Reading a nanobody's interface with a bacterial cyclophilin-like protein

A tryptophan offers its broad indole ring from a strand of the target, a bacterial cyclophilin TM1367-like domain-containing protein. Around it lie a tyrosine, another tryptophan and loops bearing charged residues. The binder is a nanobody. All structures and binding outcomes here come from computation, with nothing measured.

The target sequence: MGERIKITAGPIVLEAELGDTETAREVIKALPIESTAQTWGDEIYFTIPVQMGRDDTARDVVGMGEIGYWPPGRAFCIFFGPTPASEGNEIRAASAVNIIGRVLGDPTVLKQVKDGDIVRLEKKD

The starting nanobody: EVQLVESGGGVVQPGGSLRLSCVASRIDYILLFVAWYRQTPGNQRDWLATITDESRTFYADSVKGRFTVSRDNAKNTVYLQMNSLRPEDTALYYCRDRLHGYWGQGTLVTVSS

This is the structural model for those sequences.
Amino acid sequence: MGERIKITAGPIVLEAELGDTETAREVIKALPIESTAQTWGDEIYFTIPVQMGRDDTARDVVGMGEIGYWPPGRAFCIFFGPTPASEGNEIRAASAVNIIGRVLGDPTVLKQVKDGDIVRLEKKD
Amino acid sequence: EVQLVESGGGVVQPGGSLRLSCVASRIDYILLFVAWYRQTPGNQRDWLATITDESRTFYADSVKGRFTVSRDNAKNTVYLQMNSLRPEDTALYYCRDRLHGYWGQGTLVTVSS
Repeated sequence: MGERIKITAGPIVLEAELGDTETAREVIKALPIESTAQTWGDEIYFTIPVQMGRDDTARDVVGMGEIGYWPPGRAFCIFFGPTPASEGNEIRAASAVNIIGRVLGDPTVLKQVKDGDIVRLEKKD
Repeated sequence: EVQLVESGGGVVQPGGSLRLSCVASRIDYILLFVAWYRQTPGNQRDWLATITDESRTFYADSVKGRFTVSRDNAKNTVYLQMNSLRPEDTALYYCRDRLHGYWGQGTLVTVSS
């Protein structure tokens, strides 16, 4: 059973479900979070006040709409298509990310997000 | 506050080489994900190369084969090695931290005979 959160990124509002991993629980404990988006192909990412190491969910290749936590940069990552690291149609992070959840609904709306857009993560009530 | 600092620009003849360096203004800020750009007057900044935390590299077609981005983690420094320079490579060169979006002030490269 996962925790529902609201993601606001620039003009876009989406919901997501975070899982039960220790990384996901630490993100939930840190809510609400405000940060500034960066883009990298069809990925947005931003730093969060959570420090966690790589866990056993970590993967380089991820799925459409999956949410990762990137330990080197302490970043919350949302994937919605190929990145510059991708081969073919795969979705590939710069390096392995802990898988912590997924976006609900159509993640490709996040293509509208630009570098510098404000991002907020909040618990869904 | 963090600023990136580029160095190594200068004047070189066509066919020459330069190596640019990028460091952070604070010694505790680790450069993890860095890209190089260049800008000519009146134009937008053009992306040239990117290096990831695991040293994977990506290049714009215009510089592939001539430019090499690299990193030295012990010195927390990212480099751009520019070989076979041409007059059209004359520009202000910037590094950018892709984690927080910090820019440097740029270093000028002039390629002329």

Numbering runs sequentially along each chain and follows no antibody scheme. Each mutant is compared with the parent, the best design up to that point.

What happens with aspartate in place of Glu54 and tyrosine in place of Phe58, both in the binder's CDR2? Glu54 forms a salt bridge with the target's Arg54, and Phe58 rests against its Trp40, Pro84 and Ala85. Predicted affinity is far lower. Tyr58 keeps those neighbors, but Asp54 loses the bridge, probably because it is too short. The added hydroxyl may also carry a cost.

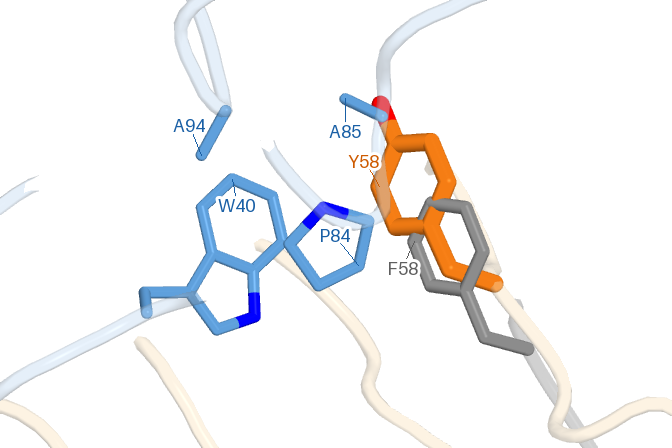
Tyrosine in place of Phe58 near the target's Trp40, Pro84 and Ala85, with the old side chain gray, the new one orange and target residues blue. Here and below, any dashes link polar atoms that lie close in one sampled model; the text follows the consensus of the predictions, so the two can differ.

How does the binder fare with asparagine in place of Thr52 in CDR2 and methionine in place of Arg98 in CDR3? Thr52 touches the target's Ala94. Arg98 pairs with its Asp115 and hydrogen-bonds to the Thr39 backbone. The mutant ranks better and becomes the parent. Asn52 hydrogen-bonds to the target's Ser95 and Ala94 backbone, while Met98 gives up arginine's side-chain bonds but retains a backbone bond to Tyr45. The amide's new bonds may outweigh that loss, though either substitution could be responsible.

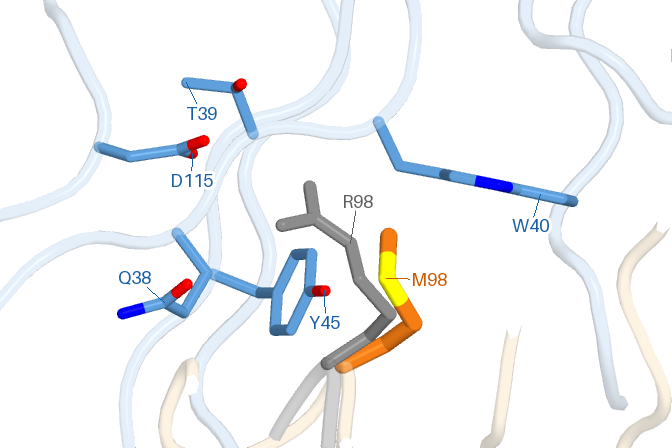
Methionine in place of Arg98, with the target's Thr39, Trp40, Tyr45 and Asp115.

What follows from glutamine in place of Glu54 and valine in place of Arg56? In the parent, these CDR2 residues form salt bridges with the target's Arg54 and Asp60, respectively. Computed binding goes down sharply. Gln54 only grazes the target's Ser95, and Val56 finds no lasting partner. Removing the complementary charges probably loosens the loop, since the binder's Asn52 also loses its bond to Ser95.

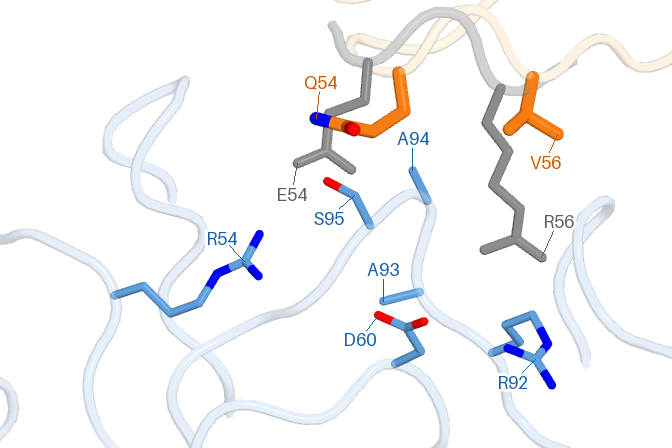
Glutamine in place of Glu54 and valine in place of Arg56, near the target's Arg54, Asp60 and Ser95.

What about leucine in place of Phe33 in CDR1 and glutamate in place of Asp53 in CDR2? Phe33 lies against the target's Trp40, Tyr45, Trp70 and Ala94. Asp53 touches its Trp70 and Pro72 and hydrogen-bonds to Ser95. Predicted binding is about the same, so the parent stays. Leu33 retains only Ala94, whereas the longer Glu53 adds a hydrogen bond to Trp70. A gain in polar contact may offset the lost aromatic packing.

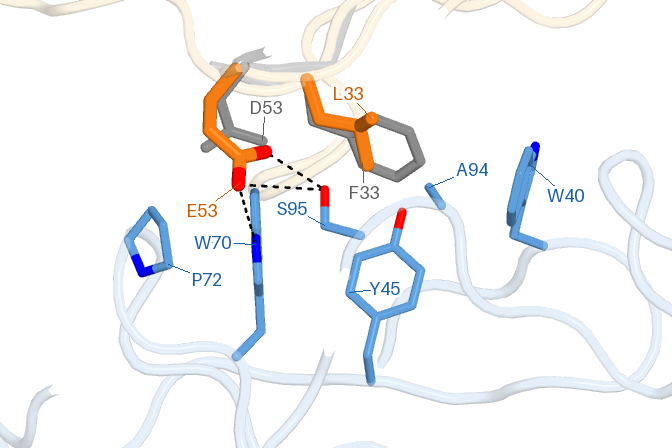
Leucine in place of Phe33 and glutamate in place of Asp53, among the target's Trp40, Tyr45, Trp70 and Ser95.

How does tyrosine in place of Phe58 combine with proline in place of Leu99? Phe58 now contacts the target's Trp40, Ala85 and Ala94, while Leu99, in CDR3, sits against its Thr47 and Gly73. The mutant ranks far worse. Tyr58 bonds to the Ala94 backbone but leaves Trp40, and Pro99 touches Trp70 instead of leucine's partners. The binder's Phe33 also loses Trp40 and Tyr45, suggesting a disturbance across the aromatic patch.

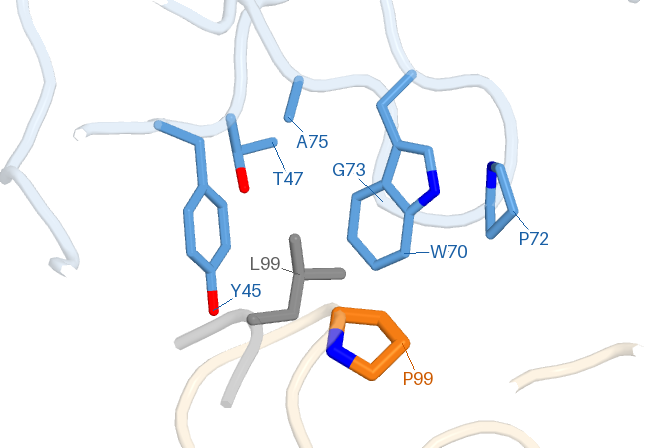
Proline in place of Leu99, near the target's Thr47, Trp70 and Gly73.

What if proline in place of Leu99 comes with leucine in place of Asp53? The original residues meet the target at Thr47 and Gly73, and at Trp70, Pro72 and Ser95, respectively. Predicted binding is much weaker, and the complex cannot be modelled reliably. With no contacts to read, chemistry offers only a guess: leucine cannot hydrogen-bond to Ser95, and proline restricts the CDR3 backbone.

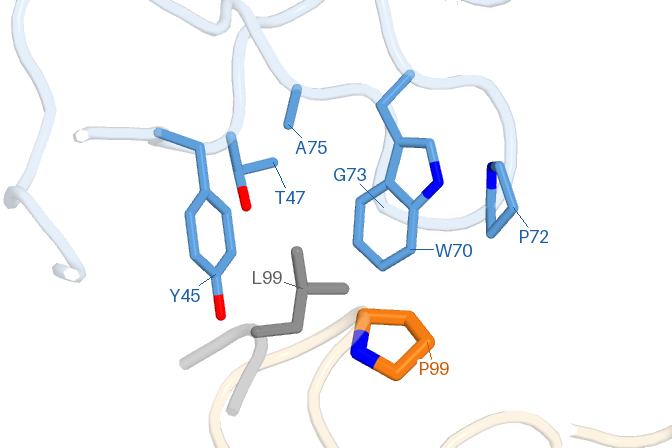
Proline in place of Leu99, with the target's Tyr45, Thr47 and Gly73.

What is the effect of lysine in place of Arg56 and tyrosine in place of Arg96? Arg56 pairs with the target's Asp60. Arg96, in CDR3, pairs with its Asp115 and hydrogen-bonds to Gln38. The substitutions are predicted to impair binding severely. Tyr96 preserves the bond to Gln38, but both salt bridges disappear. Lys56 makes no stable contact despite its charge, so arginine's reach and broad guanidinium group may matter there.

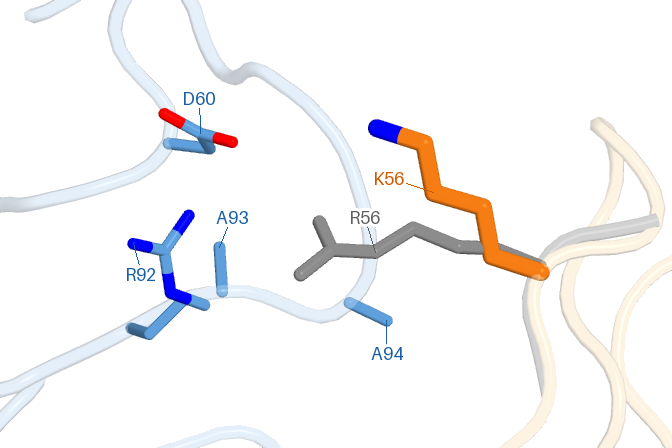
Lysine in place of Arg56, near the target's Asp60 and Arg92.

How do phenylalanine in place of Leu32 and leucine in place of Asn52 compare with the parent? Leu32, in CDR1, brushes the target's Trp70, Pro72 and Gly73, and Asn52 hydrogen-bonds to its Ala94 and Ser95. Predicted affinity is lower. Phe32 settles against Trp70 and Pro72, and Leu52 against Trp70 and Ala94, but the binder's Asp53 loses contact with Trp70 and Pro72. The added greasy surface seems a poor trade for asparagine's hydrogen bonds.

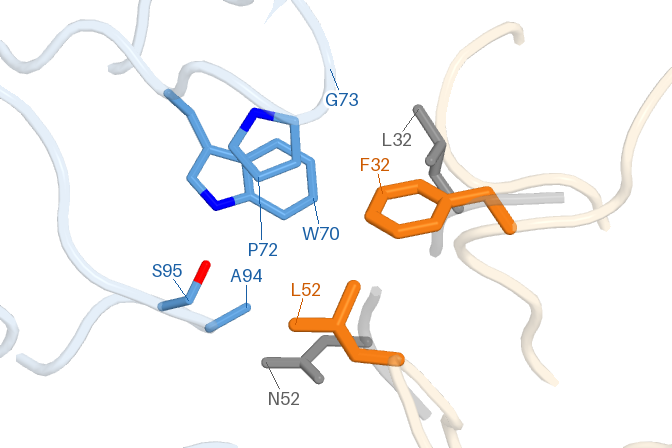
Phenylalanine in place of Leu32 and leucine in place of Asn52, by the target's Trp70, Pro72, Ala94 and Ser95.

What results from glutamate in place of Asp53 together with glutamate in place of Arg56? Asp53 bonds to the target's Ser95, and Arg56 pairs with its Asp60 while lying near its like-charged Arg92. Computed binding drops steeply, and the binder's placement becomes uncertain. Glu53 appeared earlier without a net penalty, so suspicion falls on Glu56, which would bring a negative charge toward Asp60.

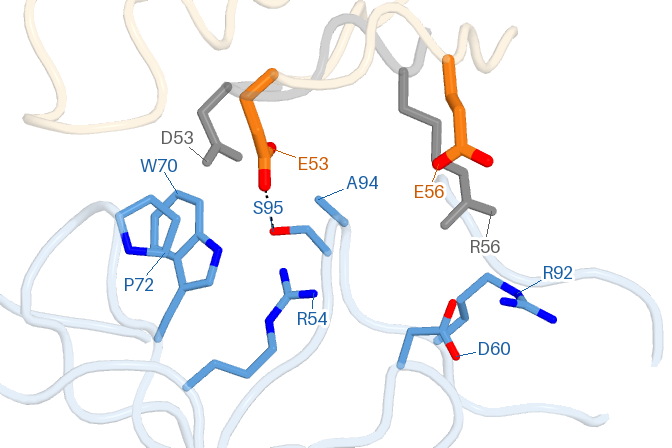
Glutamate in place of both Asp53 and Arg56, with the target's Asp60, Trp70, Arg92 and Ser95.

Where do asparagine in place of Asp53 and phenylalanine in place of Leu99 leave the design? Asp53 sits by the target's Trp70, Pro72 and Ser95, and Leu99 by its Thr47 and Gly73. It ranks much worse, with no trustworthy model of the complex. An amide may be a weaker hydrogen-bond acceptor than the carboxylate, or the rigid ring may fit poorly in leucine's space.

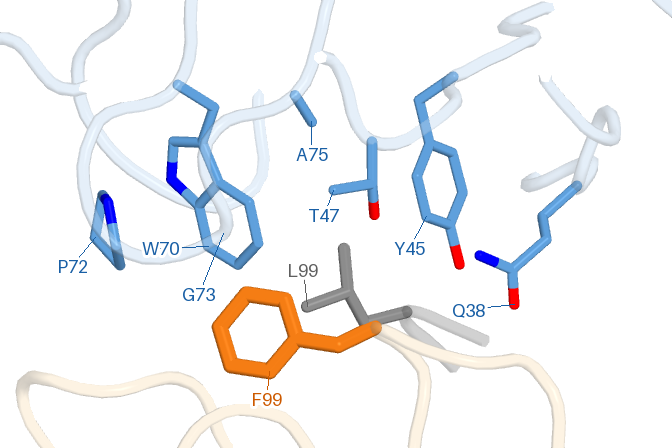
Phenylalanine in place of Leu99, among the target's Tyr45, Thr47, Trp70 and Gly73.

What happens with arginine in place of Asn52 and lysine in place of Leu99? Asn52 bonds to the target's Ala94 and Ser95, while Leu99 makes nonpolar contact with its Thr47 and Gly73. Predicted binding is far weaker, and no dependable binding position emerges. Both substitutions put long, charged side chains where compact, neutral ones sat, plausibly crowding the interface or burying an unpaired charge.

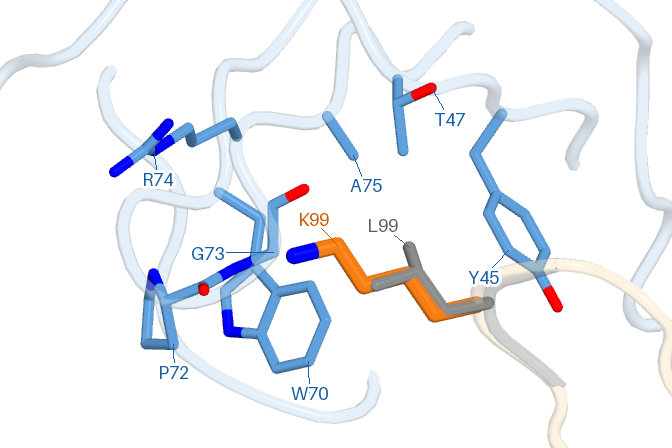
Lysine in place of Leu99, with the mutant laid onto the parent's pose near the target's Thr47, Gly73 and Arg74.

How about tyrosine in place of Phe33 and glutamine in place of Arg56? Phe33 nestles among the target's Trp40, Tyr45 and Trp70, and Arg56 reaches its Asp60. Predicted affinity is much lower, and the modelled interface is too uncertain to interpret. Glutamine cannot form a salt bridge, and the tyrosine hydroxyl may lack room among the rings.

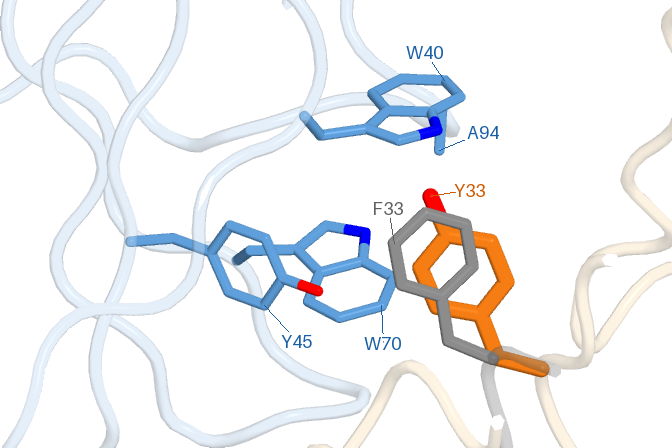
Tyrosine in place of Phe33, with the target's Trp40, Tyr45, Trp70 and Ala94.

What do proline in place of Arg56 and valine in place of Gly101 do? Arg56 holds the bridge to the target's Asp60, whereas Gly101, in CDR3, only skims its Gln38. Computed binding goes down a long way, leaving the arrangement of the chains unresolved. Proline removes the charge, and both substitutions limit backbone freedom, so altered loop shapes may contribute.

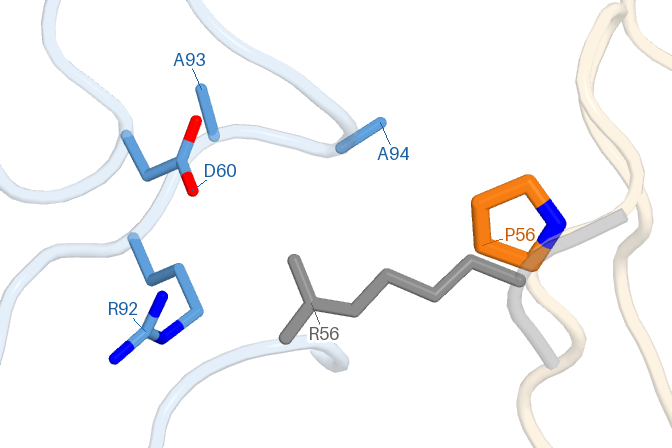
Proline in place of Arg56, near the target's Asp60 and Arg92.

What comes of tyrosine in place of both Phe33 and Phe58? Each ring touches the target's Trp40 and Ala94. The pair is predicted to impair binding greatly, and the binder cannot be placed with confidence. Only hydroxyl groups have been added, which suggests that this patch has little space for them, or that stripping away their water costs too much.

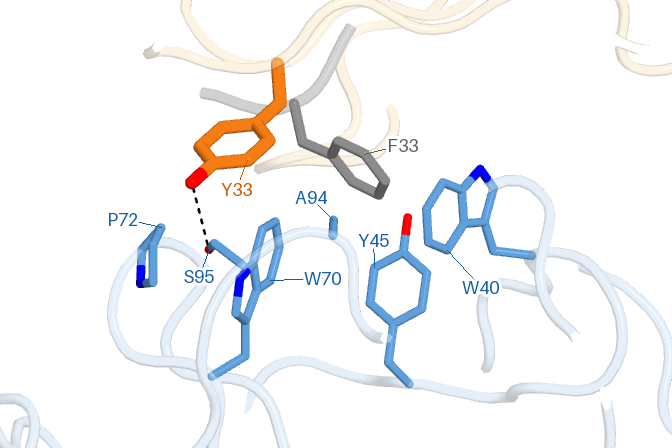
Tyrosine in place of Phe33, beside the target's Trp40, Tyr45 and Trp70.

How does the design respond to tryptophan in place of Thr50 and phenylalanine in place of Leu99? Thr50, in CDR2, touches the target's Trp40, and Leu99 its Thr47 and Gly73. The mutant ranks far worse and yields no reliable complex. Both side chains grow, so crowding is a reasonable inference, though there are no contacts to confirm it.

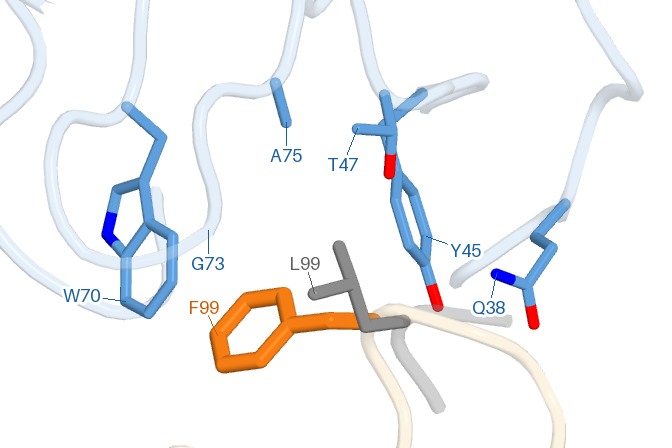
Phenylalanine in place of Leu99, near the target's Tyr45, Thr47 and Gly73.

What is the result of glutamate in place of Asp53 with lysine in place of Arg96? Asp53 touches the target's Trp70 and Pro72 and bonds to Ser95. Arg96 engages its Gln38 and Asp115. Predicted affinity is higher, and this mutant becomes the parent. Glu53 keeps aspartate's contacts and adds a hydrogen bond to Trp70, while Lys96 releases Gln38 but preserves the salt bridge. Glutamate's extra reach is a plausible cause, although neither substitution is tested alone.

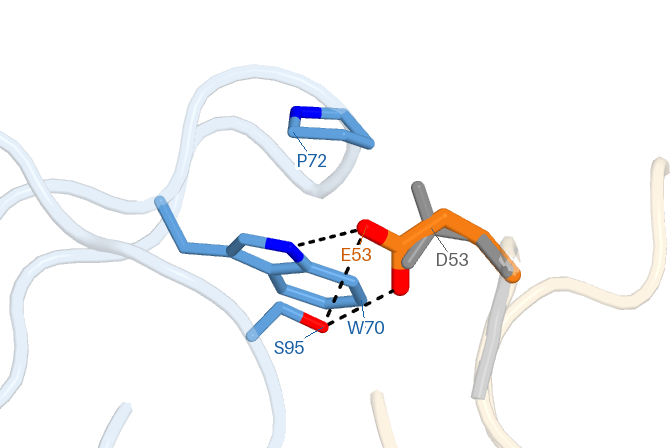
Glutamate in place of Asp53, with the target's Trp70, Pro72 and Ser95.

That mutant, carrying Asn52, Glu53, Lys96 and Met98, is the best overall. It ranks far better than the starting nanobody, and its interface is predicted with confidence.

Its sequence: EVQLVESGGGVVQPGGSLRLSCVASRIDYILLFVAWYRQTPGNQRDWLATINEESRTFYADSVKGRFTVSRDNAKNTVYLQMNSLRPEDTALYYCKDMLHGYWGQGTLVTVSS

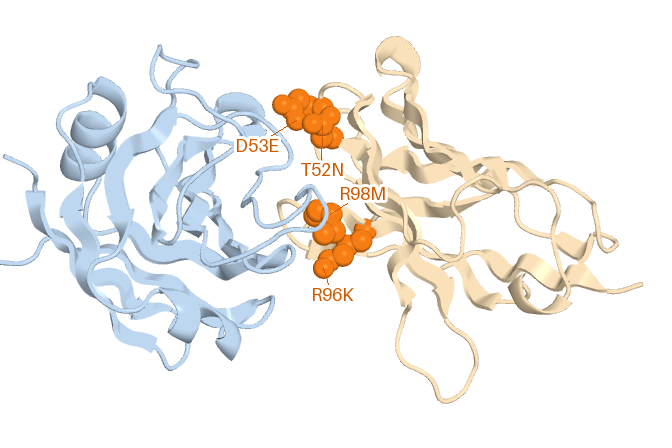
The whole final complex, with the target pale blue, the binder pale orange and side chains that differ from the start as orange spheres.

The predictions favor a nonpolar center that fits the target's Trp40, Tyr45 and Trp70 without excess bulk. The binder supplies it with Phe33, Phe58, Met98 and Leu99, the last also reaching the target's Thr47 and Gly73. Beside that center, they favor hydrogen-bonding side chains: Asn52 for the target's Ala94 backbone and Ser95, and Glu53 for its Trp70 and Ser95. They also favor matched charges with enough reach, pairing the binder's Glu54, Arg56 and Lys96 with the target's Arg54, Asp60 and Asp115, respectively.

The substitutions to avoid, going by the predictions, are tyrosine at binder position 33 or 58, leucine or arginine at 52, proline, phenylalanine or lysine at 99, and those that break the salt bridges at 54, 56 or 96. Because substitutions always come in pairs here, these preferences are inferred, and they are firmest where the pattern recurs, as for Arg56, Phe58 and Leu99.